# Fitting a minibinder to a MerR family regulator

How can a small helical protein grip a surface that mixes exposed rings, polar groups and both kinds of charge? The target is a MerR family Zn(II)-responsive regulator of zntA from Sphingomonadaceae, and the binder has 63 residues. All structures here are computed, and each mutation's effect is inferred from prediction rather than measured.

Target sequence: MTRFKIGELAQAANVPRDTIRYYERTGLLSPPERTSSGYRLYDQSDVDRMRFIRAAQSLDFTLAETKSLLELKASDHAKASDILAVTLAKLDQAKLKVERLGHIREILQKLADACPQDAATDACPILDFLSNGDFVELGSKEQKTSKMERTTTLTTRRELT

Starting binder: PPLSKAEQIEALKEEQSRRLDEIYGGEPPDYSKMSGEEKAEFEEQLSAAQREYYAALDEIKAQ

Binder residues are identified by position, and names such as Y22 always belong to the target. Each mutant is compared with the parent sequence, the best design so far, and replaces it only if predicted to bind more strongly.

## The two helices

Problem: What happens when helix 2 takes Q to E at position 50, Y to H at 53, Y to F at 54 and K to E at 61?

Solution: This mutant is expected to be a stronger binder and becomes the parent sequence. Position 61 trades a like-charge approach to target R54 for a salt bridge, and hydrogen bonds to N14. The glutamate at 50 hydrogen bonds to Y23 instead of T19, the histidine keeps a bond to the N14 backbone, and the phenylalanine adds Q57 to its packing against V15 and R54. Charge pairing plausibly helps, but no mutation is isolated.

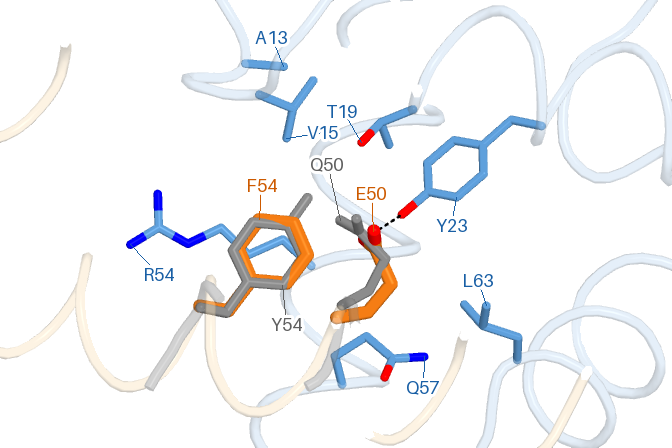
Positions 54 (Y to F) and 50 (Q to E) near target V15, Y23 and R54, with old side chains gray, new ones orange and target residues blue. Throughout, dashed lines are the polar contacts of just the one model drawn; a bond that most other predictions lack is treated as absent in the text.

Problem: What about K to Y at position 13, Q to F at 16, H to F at 53 and F to R at 54?

Solution: A far weaker binder is expected, with no reliable placement on the target. The lysine's hydrogen bond to Q11 and the histidine's to N14 are removed, and arginine would face the likewise positive R54. Any of these could matter.

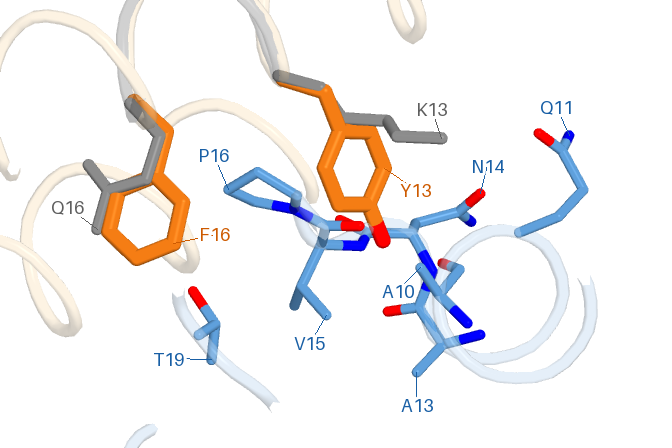
Positions 13 (K to Y) and 16 (Q to F) near target Q11, N14 and P16.

Problem: How does the binder fare with L to Y at position 20, L to F at 46, E to S at 50 and E to K at 61?

Solution: It is expected to be a weaker binder. The new rings reach more of the target, including T19 and Y23, and serine hydrogen bonds to Y23 and Q57. However, lysine again puts a positive charge beside R54, which may outweigh those gains.

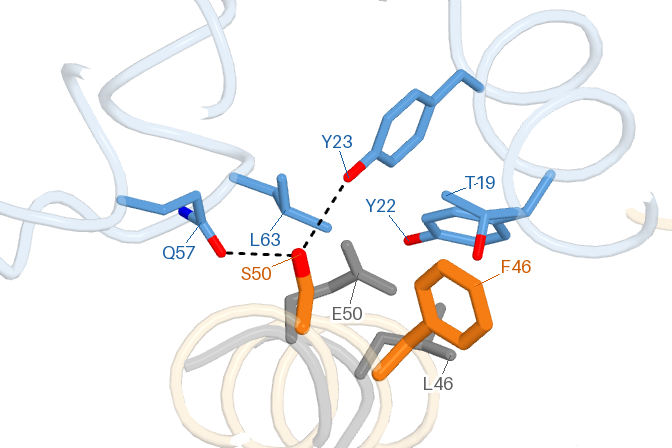
Positions 50 (E to S) and 46 (L to F) near target Y22, Y23 and Q57.

Problem: What follows from Q to M at position 16, S to E at 17, S to D at 47 and R to Q at 51?

Solution: Predicted binding is much weaker, and the complex is uncertain. Position 51 gives up its salt bridge to D60, while new acids at 17 and 47 could be repelled by D18 and D60.

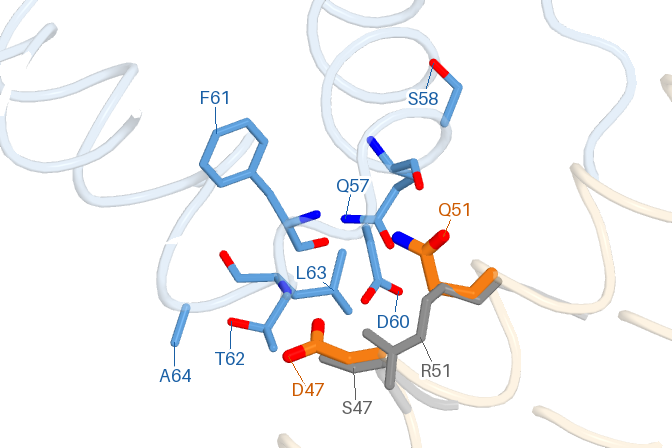
Positions 51 (R to Q) and 47 (S to D) near target D60, T62 and L63.

## The loop and helix positions

Problem: What does Y to L at position 31, in the loop, do?

Solution: Expected binding is essentially unchanged, so the parent sequence stays. Both side chains rest against T26, suggesting that this contact needs no ring.

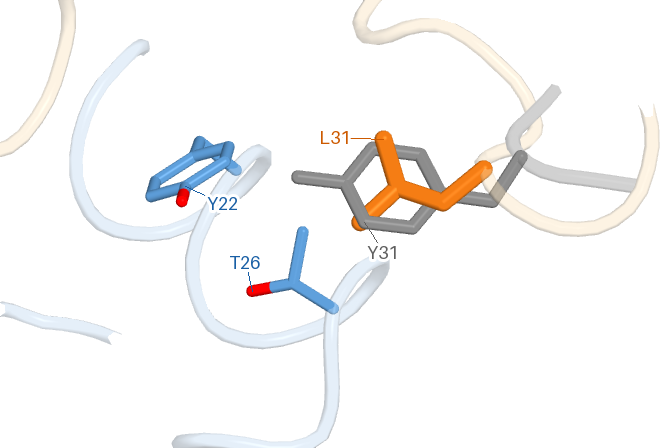
Position 31 (Y to L) near target Y22 and T26.

Problem: What about S to T at position 17, E to Q at 27, P to T at 28 and R to W at 51?

Solution: The mutant is expected to be a far weaker binder, with no dependable docking. It gives up salt bridges from 27 to R21 and from 51 to D60, along with a proline lying against R21, Y22 and R25. Their separate effects are unknown.

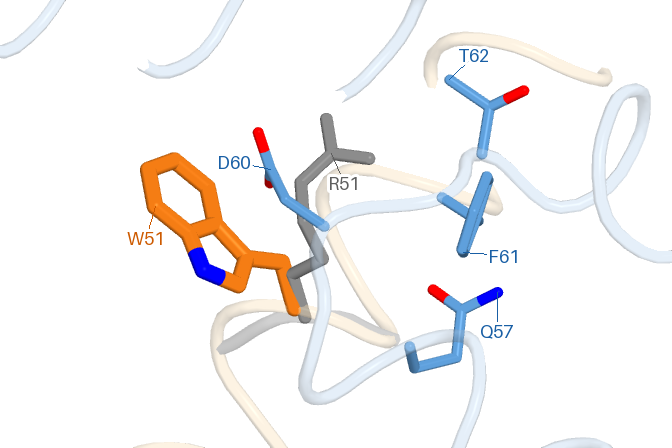
Position 51 (R to W) near target D60, F61 and T62.

Problem: What comes of K to R at position 13, E to K at 27, E to D at 50 and H to R at 53?

Solution: Much weaker binding is predicted, without a trustworthy complex. Lysine at 27 would meet its former salt-bridge partner R21 with like charge, and the shorter aspartate may not reach Y23.

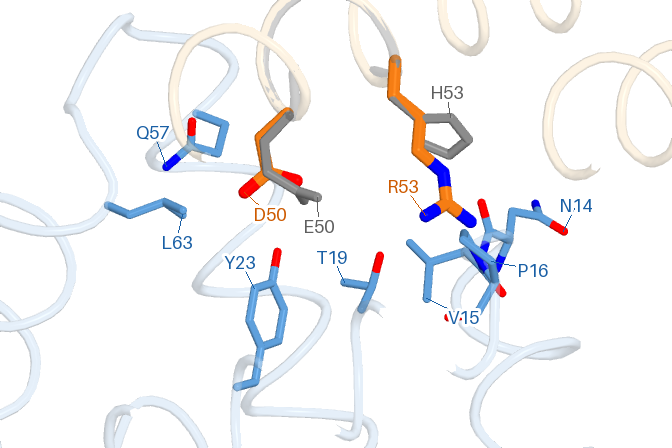
Positions 50 (E to D) and 53 (H to R) near target N14 and Y23.

Problem: What does F to T at position 54 do alone?

Solution: It gives what is expected to be a far weaker binder, whose placement is unresolved. Threonine is probably too small to replace a ring spanning V15, R54 and Q57.

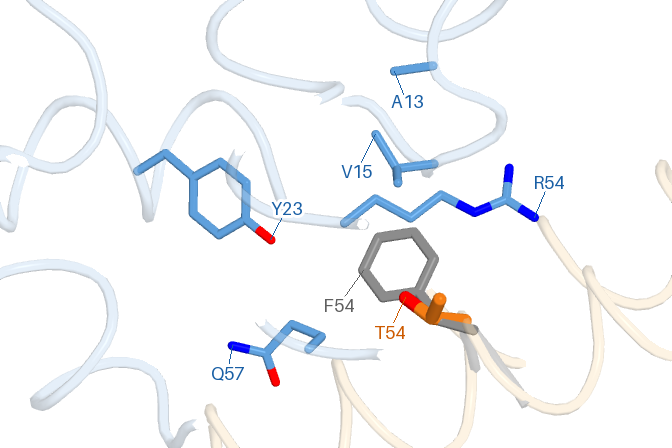
Position 54 (F to T) near target V15, R54 and Q57.

Problem: How about P to I at position 28, Y to L at 31, L to V at 46 and R to M at 51?

Solution: A stronger binder is expected, and all four mutations enter the parent sequence. Isoleucine keeps the packing on R21, Y22 and R25 and adds a backbone hydrogen bond to R25. Valine still meets Y22, while leucine only grazes the target. Methionine lies along D60, F61 and T62, so the salt bridge it replaces appears dispensable here.

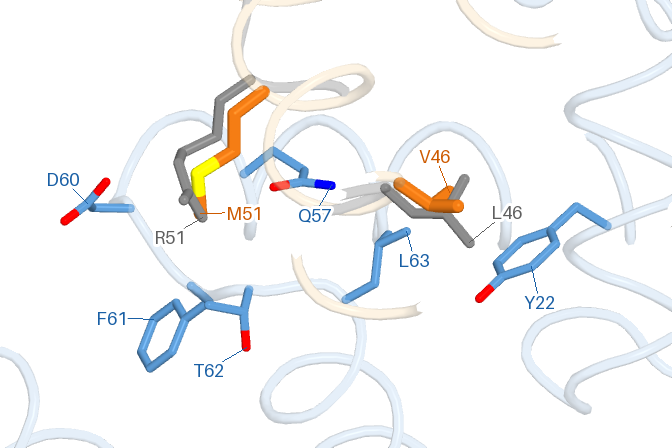
Positions 51 (R to M) and 46 (L to V) near target Y22, D60 and F61.

## Around target Y22 and Y23

Problem: What is the effect of Y to F at position 24, in helix 1?

Solution: The mutant is expected to be a stronger binder and becomes the parent sequence. Both rings touch D18 and Y22, so the contacts do not explain the gain. Perhaps the hydroxyl is costly to bury.

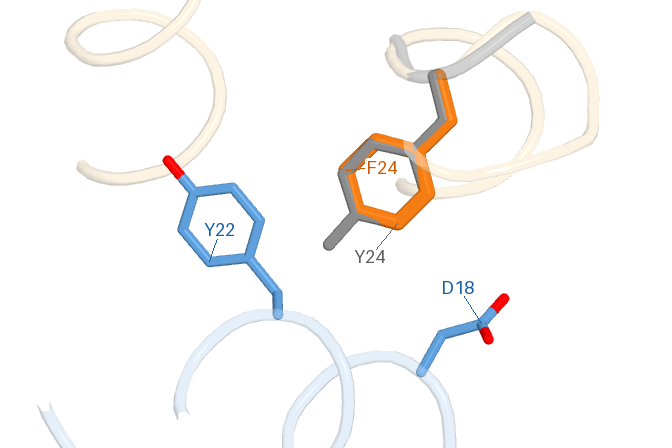
Position 24 (Y to F) near target D18 and Y22.

Problem: And F to L at position 24?

Solution: Predicted binding falls sharply, leaving no credible complex. Leucine is also hydrophobic, so the fit against D18 and Y22 seems to depend on a broad, flat ring.

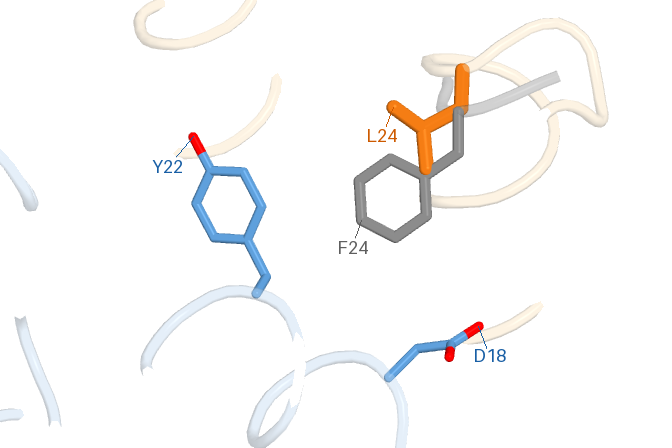
Position 24 (F to L) near target D18 and Y22.

Problem: What does E to Q at position 50, in helix 2, do?

Solution: Binding is expected to be about equal, and the parent sequence keeps glutamate. Either residue hydrogen bonds to T19 and Y23, suggesting that charge matters little here.

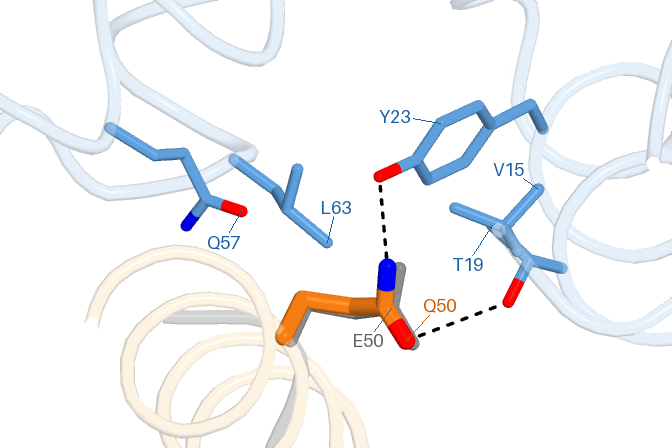
Position 50 (E to Q) near target T19, Y23 and L63.

## Along the length of the interface

Problem: What follows from I to V at position 9, I to Y at 28, D to A at 58 and E to S at 61?

Solution: A far weaker binder is expected, with no convincing pose. Both acids that pair with R54 disappear, a plausible cause, though tyrosine could also crowd the loop against Y22.

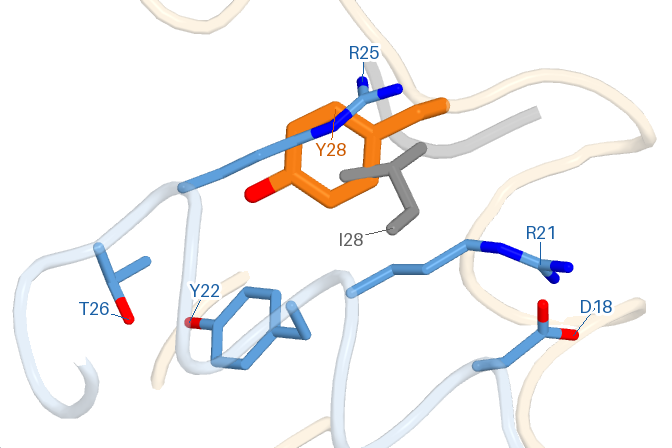
Position 28 (I to Y) near target R21, Y22 and R25.

Problem: What about E to V at position 10, K to L at 13, M to L at 51 and L to Q at 57?

Solution: The prediction is for much weaker binding and an uncertain arrangement. Leucine cannot reproduce the lysine's hydrogen bond to Q11, and polar glutamine replaces a leucine nestled against N14 and R54. Either might contribute.

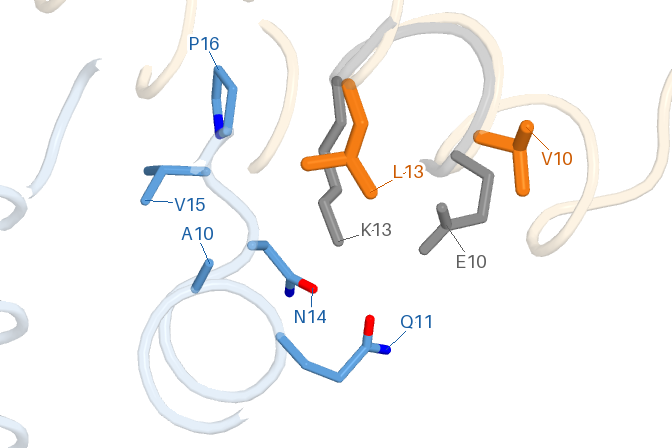
Positions 13 (K to L) and 10 (E to V) near target Q11 and N14.

Problem: What does E to D at position 43, in helix 2, do?

Solution: This mutant is expected to be a far weaker binder and cannot be placed reliably. The glutamate hardly reaches Y22, so contacts offer no explanation. Aspartate's lower helix propensity is one possibility.

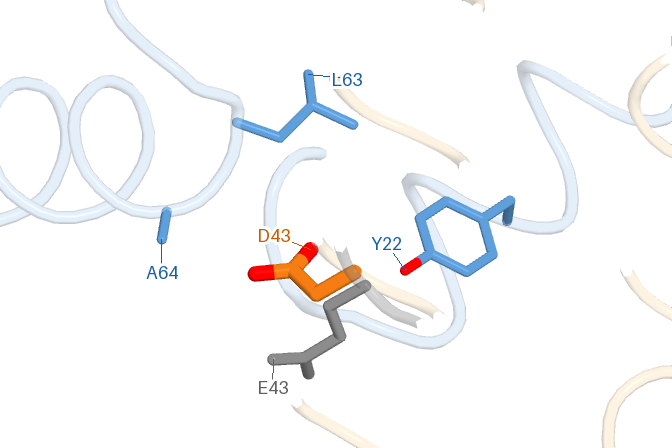
Position 43 (E to D) near target Y22 and L63.

Problem: What comes of K to P at position 13, E to R at 50, F to M at 54 and L to M at 57?

Solution: Far weaker binding is expected, with no settled complex. Proline may disrupt helix 1, arginine may not fit between T19 and Y23, and position 54 loses its ring.

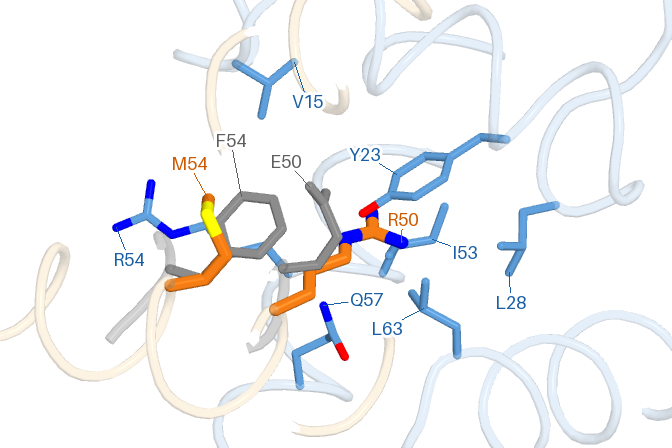
Positions 50 (E to R) and 54 (F to M) near target V15, Y23 and R54.

## What the target wants

The best design, expected to be a far stronger binder than the start and modelled with a confident interface, is: PPLSKAEQIEALKEEQSRRLDEIFGGEIPDLSKMSGEEKAEFEEQVSAAEMEHFAALDEIEAQ

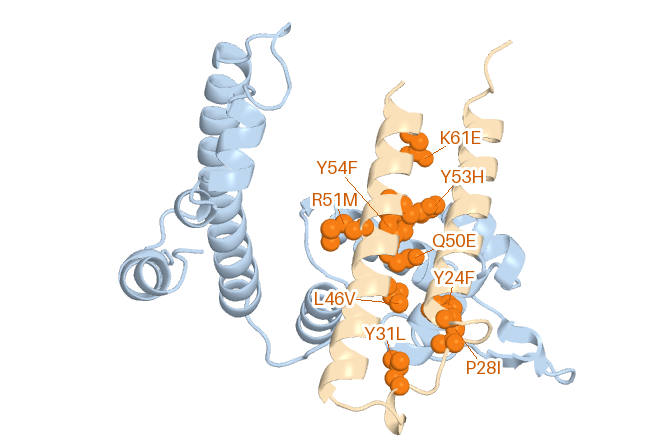
The final complex, with the target pale blue, the binder pale orange and side chains that differ from the start as orange spheres.

The predictions most clearly favor aromatic rings at two binder positions: phenylalanine at 24, against target D18 and Y22, and at 54, against V15, R54 and Q57. Position 50 accepts glutamate or glutamine, hydrogen bonding to T19 and Y23.

Evidence from combined mutations also favors acids at 58 and 61 facing R54, lysine at 13 for Q11, histidine at 53 for the N14 backbone, and nonpolar side chains at 28, 46, 51 and 57.

The predictions argue against leucine at 24, threonine at 54 and aspartate at 43 and, less directly, against positive charges facing target R21 or R54.